Biochemist: I want to understand which surface of this target the binder covers, and what that surface asks of it. The target is the pyridoxamine 5'-phosphate oxidase N-terminal domain-containing protein from Eubacteriales, perhaps one domain of the full protein. The binder is a nanobody, and both chains are numbered sequentially.
Target sequence: MAKITSEMREFVKREHCLVATADQDGCPNLAVKGSTMVIDEETLAFGELRSGKTYHNIIKNPLVLMVAANLYKRTGYRFLGEAKLITEGILADRFAEMFATMGNPHPLAVVQVKVKEIFDLRGKRLE
Starting nanobody: DVQLVESGGGLVQPGGSLRLSCAASESIYDFFYSAWYRQGPGEQRELVAVIAPKDRIKYADSVKGRFTISRDNAKNMVYLLMSNLRPEDTAVYYCNRDGRDPWGQGTQVTVSS

Backbone model:
Amino acid sequence: MAKITSEMREFVKREHCLVATADQDGCPNLAVKGSTMVIDEETLAFGELRSGKTYHNIIKNPLVLMVAANLYKRTGYRFLGEAKLITEGILADRFAEMFATMGNPHPLAVVQVKVKEIFDLRGKRLE
Amino acid sequence: DVQLVESGGGLVQPGGSLRLSCAASESIYDFFYSAWYRQGPGEQRELVAVIAPKDRIKYADSVKGRFTISRDNAKNMVYLLMSNLRPEDTAVYYCNRDGRDPWGQGTQVTVSS
Repeated sequence: MAKITSEMREFVKREHCLVATADQDGCPNLAVKGSTMVIDEETLAFGELRSGKTYHNIIKNPLVLMVAANLYKRTGYRFLGEAKLITEGILADRFAEMFATMGNPHPLAVVQVKVKEIFDLRGKRLE
Repeated sequence: DVQLVESGGGLVQPGGSLRLSCAASESIYDFFYSAWYRQGPGEQRELVAVIAPKDRIKYADSVKGRFTISRDNAKNMVYLLMSNLRPEDTAVYYCNRDGRDPWGQGTQVTVSS
């Protein structure tokens, strides 16, 4: 039931984003995902170019934590959510087109994250 | 739904500068990237500059080093600063989002001595 506000949407569009995932044993992975954006009031998404640790962790454990932060201003958000891998449809087509326009390879998948809880950088629950 | 209005074009001598602006009619809408395109007489519309999330930017080779795309997220504005203009830059310039309809009327840039 977390709602992504307009302020959060603009922050995510502007600032660097990282995605934390874990395998079934809880072994963590952290990656920078530059294409991260808000899709609607409950959903973030990013393009995944590679069959790497983030991709494989999500297959086995869809719980993810996404962080958008500005280190100079010490501001940001943490988005706890559940990921799905999308390989076709309108969202996948839009990400593929954006990647092609920027001169990047076609994404392997789009990671769609339905947000469950939102926190500030200190871990205080906002939503 | 959202209308994009280009402005700032005009007649300029070679070597001159212009700053194009792109205003949206509404501040609320979803899109992945903003871009400037141009279309010369009898030519196809071509991509000039792109600004994507996290301010990731790409330029066409023909304008690299001379043009700068930027945006003001608070005002929902996108800009194209054009420097060291050449006659080959003469075109109608369009801003657009995601390469999709609708397109605005554009703004004419003419580089001539």

Structural biologist: Two helical stretches of the target dominate the site. One runs through R9, E10, V12, K13 and R14; the other spans L91 to M102. Between them lie M37 and I39 on strands and a loop at G34, S35 and T36. So the surface mixes greasy side chains (M37, F95, M98) with positive ones (K13, R94) and negative ones (E10, E15, E97), and it offers exposed backbone as well. Both the structures and the verdicts here are computed predictions; nobody has measured this binding.

In the starting model, CDR1 and CDR2 do most of the touching and CDR3 adds charged contacts near R94. Each round makes one substitution in the baseline, meaning the best design so far.

Biochemist: Start in CDR1. Is Y33->H predicted to help or hurt?

Structural biologist: It hurts, with a large predicted loss. In the baseline, the binder's Y33 hydrogen-bonds to the target's E97 and lies against E97, M98 and T101. With H33 the model no longer settles on a trustworthy placement, so there are no new contacts to read. Histidine is still aromatic, but its ring is smaller and more polar, which probably suits the M98 side of this pocket less well.

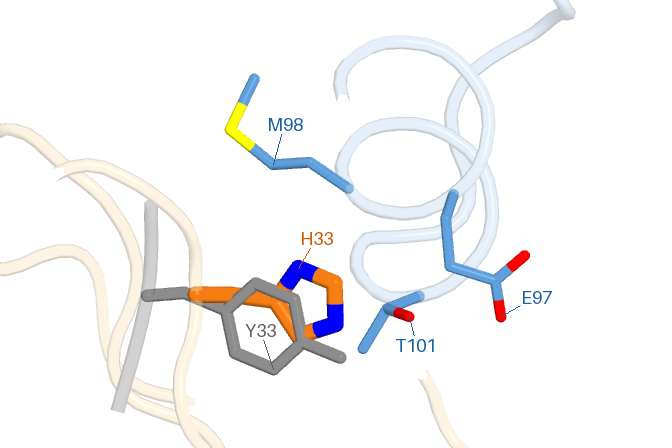
Y33->H beside target residues E97, M98 and T101, with the old side chain in gray, the new one in orange and the target in blue. The close-ups each come from a single predicted structure, whose polar contacts are dashed; the description keeps to bonds found in a majority of the models.

Biochemist: Now CDR2. Does K54->D make the binder stick better to the target?

Structural biologist: No, predicted binding becomes much worse. K54 reaches into the loop side of the site: its side chain hydrogen-bonds to the backbone of V12 and T36 and rests against E15, H16, C17 and G34. Its own backbone also bonds to the backbone of K13. D54 has no reliable modelled pose. Aspartate is shorter and carries the opposite charge, a likely handicap so close to the target's E15.

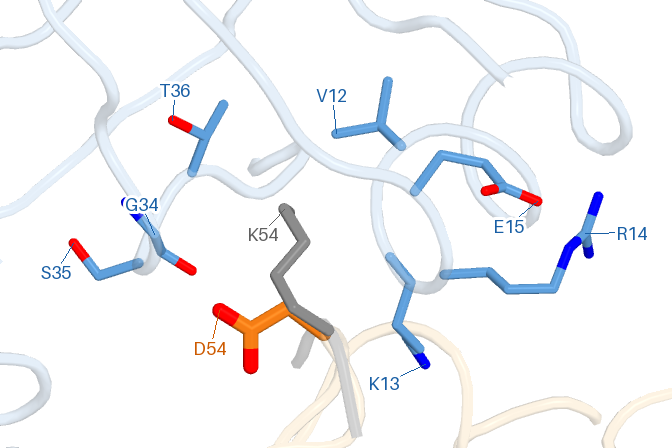
K54->D laid onto the earlier design's pose, near target residues V12, K13, R14, E15, G34, S35 and T36.

Biochemist: Compared with the baseline, does the F32->A version have improved binding?

Structural biologist: No, binding is predicted to decline sharply. F32, in CDR1, sits against M37, R94, F95 and M98 of the target. Alanine leaves no dependable pose. The plain inference is lost bulk: a methyl group can't fill the space a phenyl ring occupies among those side chains.

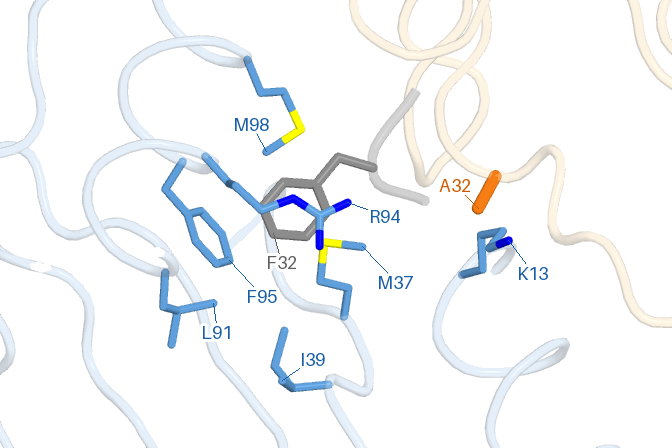
F32->A laid onto the earlier design's pose, near target residues K13, M37, I39, L91, R94, F95 and M98.

Biochemist: Same position, different chemistry. Would F32->N help or hurt?

Structural biologist: It hurts, and again the predicted drop is large. The baseline contacts are the same four, M37, R94, F95 and M98, and N32 gives no placement worth trusting. Asparagine is both smaller than phenylalanine and polar, so it probably offers little to a mostly greasy patch.

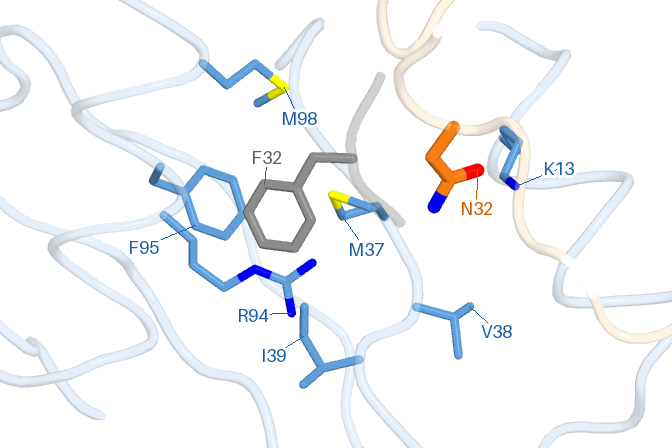
F32->N laid onto the earlier design's pose, near target residues K13, M37, V38, I39, R94, F95 and M98.

Biochemist: One residue earlier, does F31->Y make the binder stick better?

Structural biologist: No, predicted binding gets worse, though not by as much as in the rounds so far. F31 only grazes K13, M37 and R94 in the baseline, and the model loses its grip on the pose with Y31. The substitution adds just a hydroxyl to the ring. Such light contacts don't explain the loss, so I would leave the cause open.

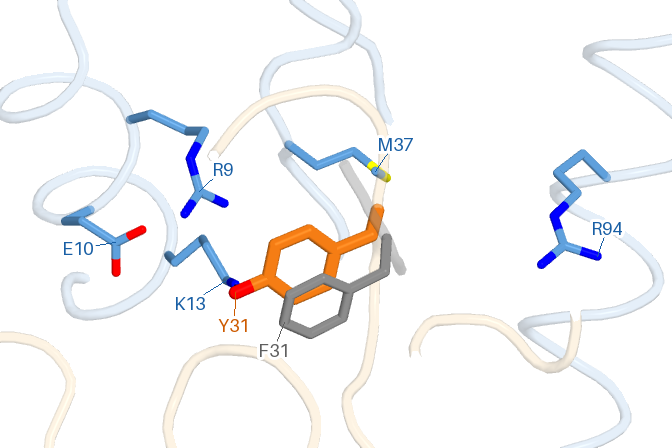
F31->Y near target residues R9, E10, K13, M37 and R94.

Biochemist: Back to CDR2. Measured against the baseline, is K54->A predicted to be an improvement?

Structural biologist: No, it is a large predicted decline. Alanine removes the side chain that bonds to the backbone of V12 and T36 and lies along E15, H16, C17 and G34. The backbone link to K13 doesn't depend on the side chain, yet the model still finds no convincing pose for A54. Losing the long, charged chain is the likely cost.

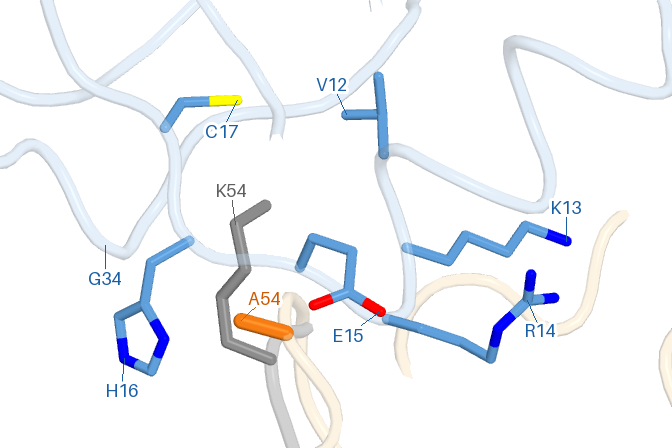
K54->A near target residues V12, K13, R14, E15, H16, C17 and G34.

Biochemist: What if some length is kept but the charge is reversed? Does K54->E help or hurt?

Structural biologist: It hurts, by a wide predicted margin. K54's bonds to the V12 and T36 backbone are the ones at stake, and E54 comes back without a pose to rely on. Glutamate is longer than aspartate but still negative, and repulsion from the target's E15 is a reasonable suspicion.

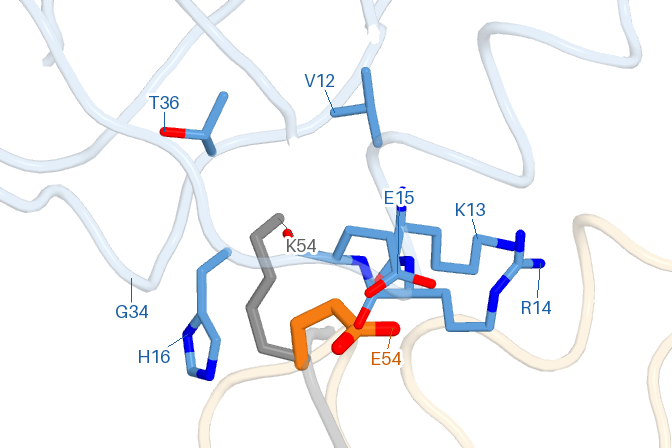
K54->E laid onto the earlier design's pose, near target residues V12, K13, R14, E15, H16, G34 and T36.

Biochemist: D30->E keeps the charge in CDR1. Does it make the binder stick better to the target?

Structural biologist: No, it is predicted to bind far worse. D30 makes only glancing contact with R9, I39 and R94 in the baseline, and E30 has no trustworthy pose. The charge is unchanged and the side chain is one carbon longer. The contacts don't account for so large a loss.

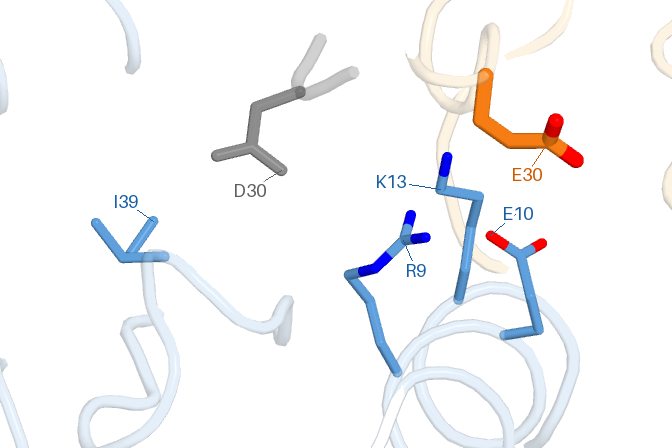
D30->E laid onto the earlier design's pose, near target residues R9, E10, K13 and I39.

Biochemist: In CDR3, has R100->M improved predicted binding relative to the baseline?

Structural biologist: No, predicted binding falls heavily. That is surprising on paper, because R100 sits near the target's R94, and two positive charges should repel. Methionine removes that clash of charges, yet the model can't place the variant with confidence. Nothing in the listed contacts explains why, so an unfavorable-looking pair isn't automatically a safe one to remove.

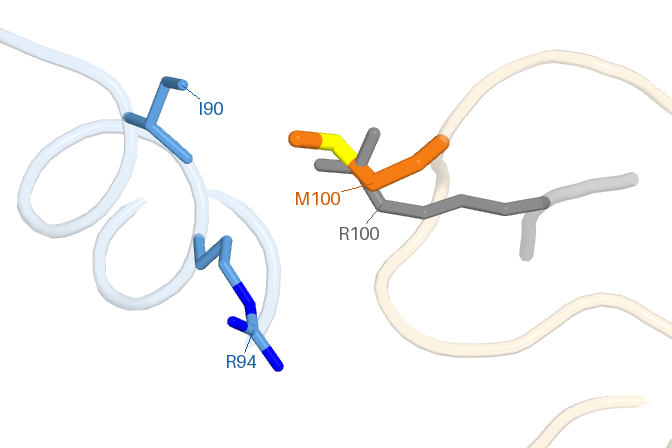
R100->M near target residues I90 and R94.

Biochemist: Another at the lysine: does K54->G help or hurt?

Structural biologist: It hurts, and the predicted loss is large. Glycine has no side chain at all, so nothing remains to reach the V12 and T36 backbone or to cover E15, H16, C17 and G34. No dependable pose emerges for G54. Glycine also makes the loop more flexible, but the missing side chain is the simpler inference.

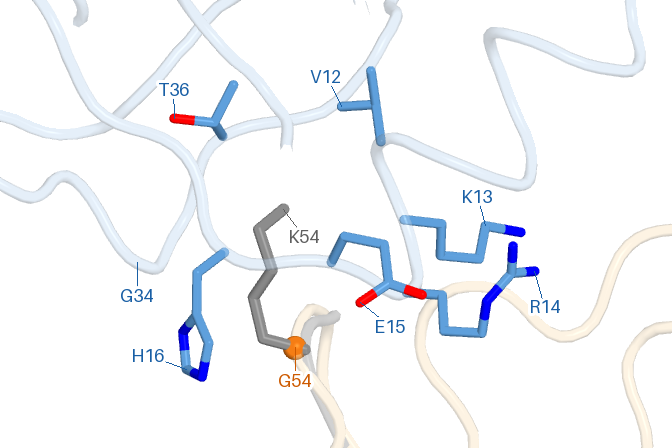
K54->G laid onto the earlier design's pose, near target residues V12, K13, R14, E15, H16, G34 and T36.

Biochemist: Would a bigger aromatic suit CDR1? Does Y33->W make the binder stick better?

Structural biologist: No, binding is predicted to be far worse. Y33 bonds to E97 and nestles against E97, M98 and T101, whereas W33 yields no pose the model stands behind. Tryptophan is aromatic but considerably larger, so the space beside M98 and T101 may simply be too tight for it.

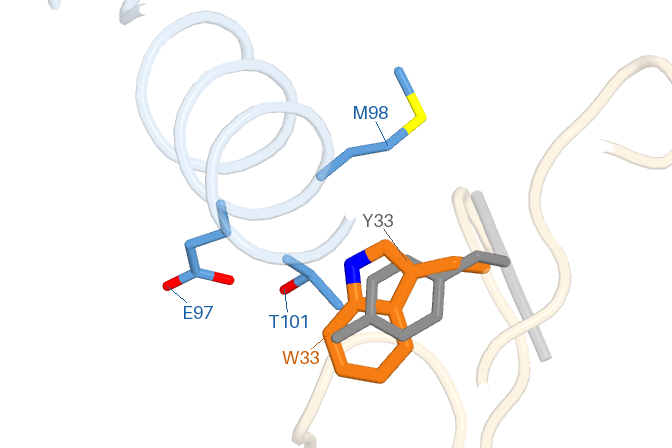
Y33->W near target residues E97, M98 and T101.

Biochemist: Compared with the baseline, how does P53->Q in CDR2 fare?

Structural biologist: Predicted binding improves, so Q53 is carried forward. P53 touches only M37 of the target; Q53 keeps M37 and adds K13. The longer, polar side chain probably lets it serve both neighbors. There is a rearrangement elsewhere too: Y33 loses its hydrogen bond and contact with E97, while R100 picks up a salt bridge to that same E97.

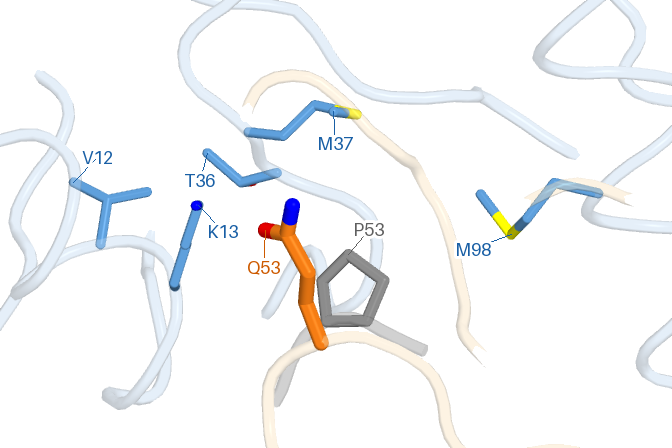
P53->Q near target residues V12, K13, T36, M37 and M98.

Biochemist: With Q53 in the baseline, does D98->W in CDR3 help or hurt?

Structural biologist: It hurts, with a large predicted drop. D98 forms a salt bridge with the target's R94. Tryptophan carries no charge to answer that arginine, and the model offers no secure pose for W98. Loss of the charge pairing is the likeliest reason, though the added bulk could contribute.

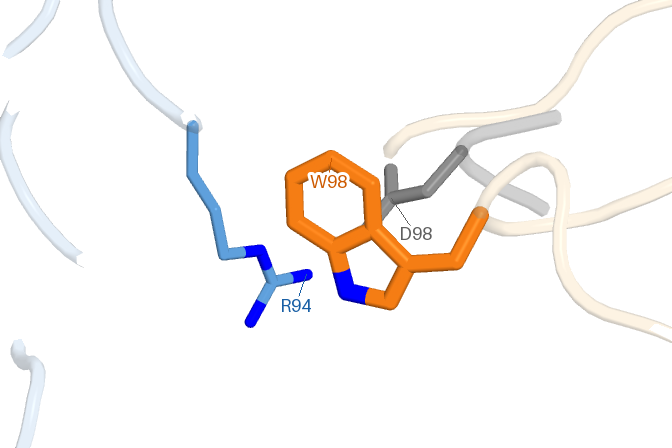
D98->W laid onto the earlier design's pose, near target residue R94.

Biochemist: Does K58->R, at the far end of CDR2, make the binder stick better?

Structural biologist: Yes, it is predicted to improve binding, and R58 joins Q53 in the baseline. K58 touches only M102. R58 stays on M102, extends to G103, and its side chain hydrogen-bonds to the backbone of T101. Both residues are positive, so the gain probably comes from arginine's larger, hydrogen-bond-rich end group. Around it, Y33 recovers its bond to E97, L47 in the framework now touches T101, and R100 gives up its salt bridge with E97.

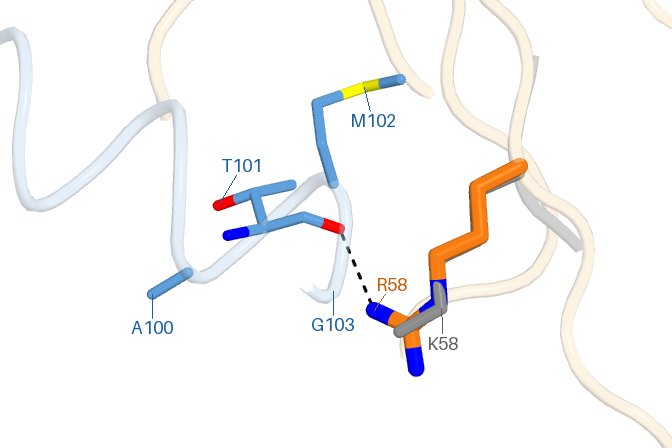
K58->R near target residues A100, T101, M102 and G103.

Biochemist: Against the baseline with Q53 and R58, is F32->E an improvement?

Structural biologist: No, it is predicted to be a steep decline. F32 still rests on M37, R94, F95 and M98. A glutamate could in principle attract R94, but the model finds no credible pose for E32. Putting a charge among M37, F95 and M98 probably costs more than any attraction returns.

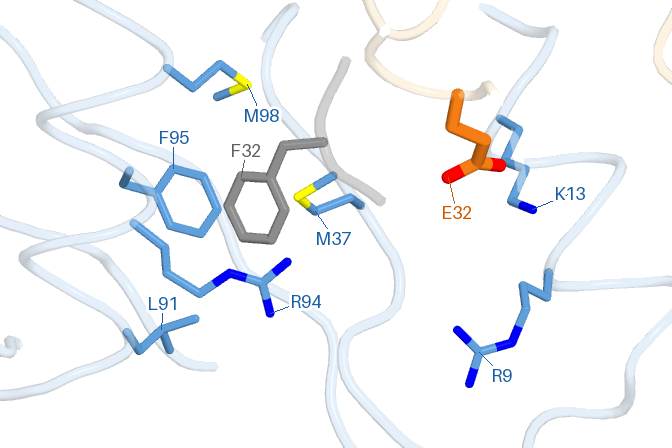
F32->E laid onto the earlier design's pose, near target residues R9, K13, M37, L91, R94, F95 and M98.

Biochemist: Does D30->P help or hurt?

Structural biologist: It hurts, again by a large predicted margin. D30 does no more than brush R94 in this baseline, and P30 has no pose to trust. Proline removes the negative charge and stiffens the backbone, so a disturbed CDR1 loop is plausible. The slight contact itself can't explain the size of the drop.

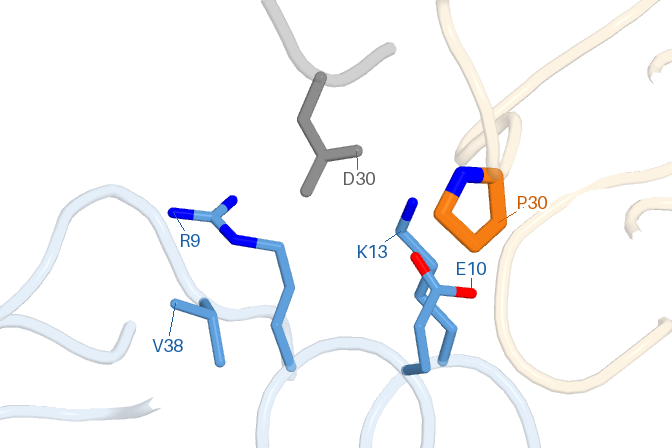
D30->P laid onto the earlier design's pose, near target residues R9, E10, K13 and V38.

Biochemist: F32->V keeps the position greasy. Does it make the binder stick better?

Structural biologist: No, predicted binding is much worse, but this time there is a pose to examine. V32 still meets M37 and M98 but no longer reaches R94 or F95. Elsewhere, Y33 loses E97 and R56 loses its hydrogen bond to the backbone of G34, while Y29 gains contact with E10. Valine is greasy but small and not aromatic, which suggests that hydrophobicity alone isn't enough here.

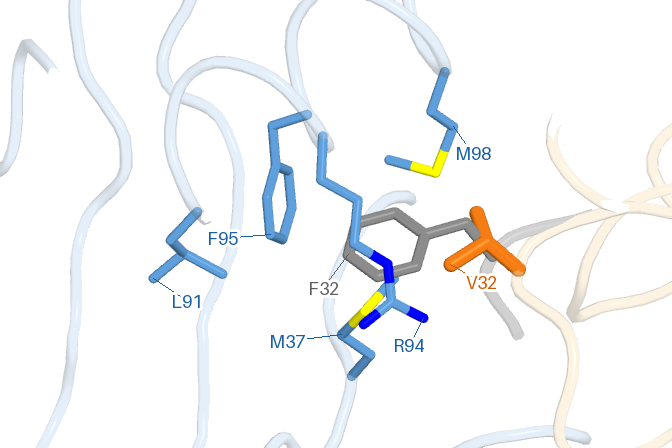
F32->V near target residues M37, L91, R94, F95 and M98.

Biochemist: And Y33->F, which only takes away a hydroxyl? Is it better than the baseline?

Structural biologist: Yes, predicted binding improves, and F33 is carried forward with Q53 and R58. The hydrogen bond to E97 disappears, but F33 still lies against E97, M98 and T101. A52 also loses its contact with M102. An improvement despite fewer contacts suggests that the ring matters more than the hydroxyl, perhaps because phenylalanine pays less to leave water.

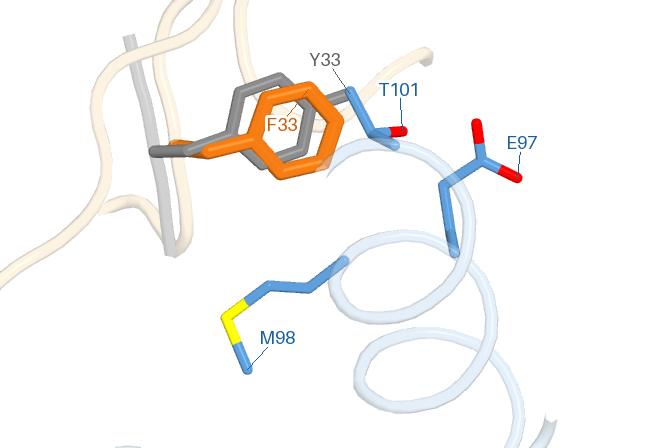
Y33->F near target residues E97, M98 and T101.

Biochemist: On that new baseline, does K54->H help or hurt?

Structural biologist: It hurts, with a large predicted loss, even though much of the contact survives. K54's side chain bonds to the backbone of V12, E15 and T36; H54 bonds to that of V12, E15 and G34, and the backbone link to K13 remains. The contact list alone doesn't explain the drop. Histidine is shorter and mostly uncharged at neutral pH, so the missing lysine charge is a fair suspect.

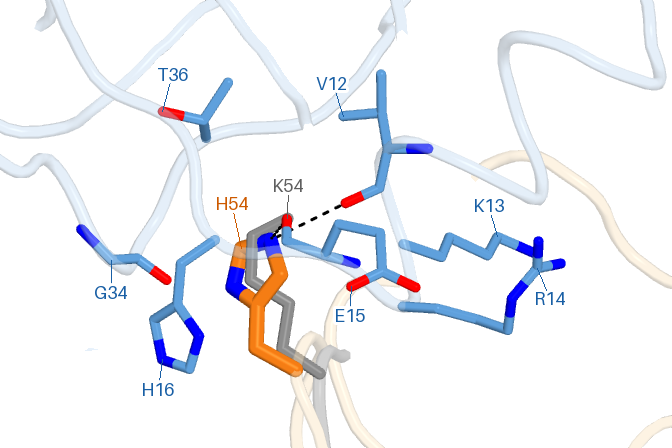
K54->H near target residues V12, K13, R14, E15, H16, G34 and T36.

Biochemist: So which design stands as the overall best?

Structural biologist: The one with P53->Q, K58->R and Y33->F, predicted to be far better than the start.
Best design: DVQLVESGGGLVQPGGSLRLSCAASESIYDFFFSAWYRQGPGEQRELVAVIAQKDRIRYADSVKGRFTISRDNAKNMVYLLMSNLRPEDTAVYYCNRDGRDPWGQGTQVTVSS

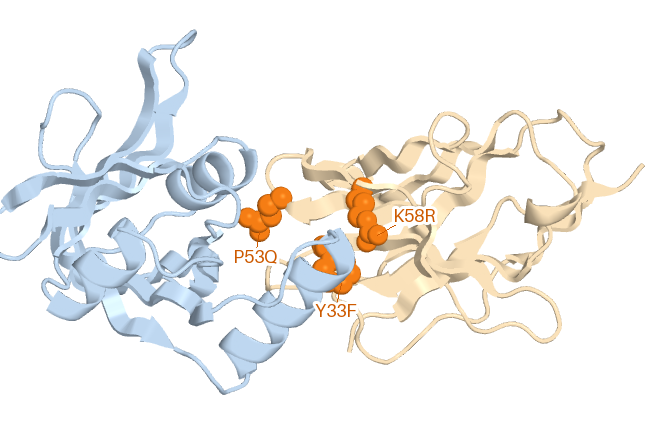
The whole final complex, with the target in pale blue, the binder in pale orange and the side chains that differ from the start as orange spheres.

Biochemist: What does this target want from a binder, then?

Structural biologist: The predictions favor a large aromatic at position 32, set against M37, R94, F95 and M98. Phenylalanine is the only residue that holds up there; alanine, asparagine, glutamate and valine all fall far behind. Position 33 favors a ring of phenylalanine's size beside E97, M98 and T101. Tyrosine is workable, while histidine and tryptophan are predicted to be much worse.

In CDR2, keep lysine at 54. Its long, positive side chain reaches the backbone around V12, E15 and T36, and none of the five replacements, whether acidic, small or histidine, matches it. Position 53 favors glutamine over proline, touching both K13 and M37. Position 58 favors arginine over lysine, with its bond to the T101 backbone.

In CDR3, the predictions favor keeping D98 opposite R94, although tryptophan is the only alternative tried. Leave R100 alone too, despite its closeness to R94: methionine is much worse, for reasons the contacts don't show.

Biochemist: And the edge of CDR1?

Structural biologist: Be cautious there. Small changes at D30 and F31 are predicted to cost more than their light contacts suggest. In the final model D30 forms a salt bridge with K13, though it also sits near the negative E10, so its role isn't simple. Overall, avoid shrinking or charging position 32, avoid losing the lysine at 54, and don't judge a substitution by its count of hydrogen bonds. Whether any of these designs truly binds remains to be tested.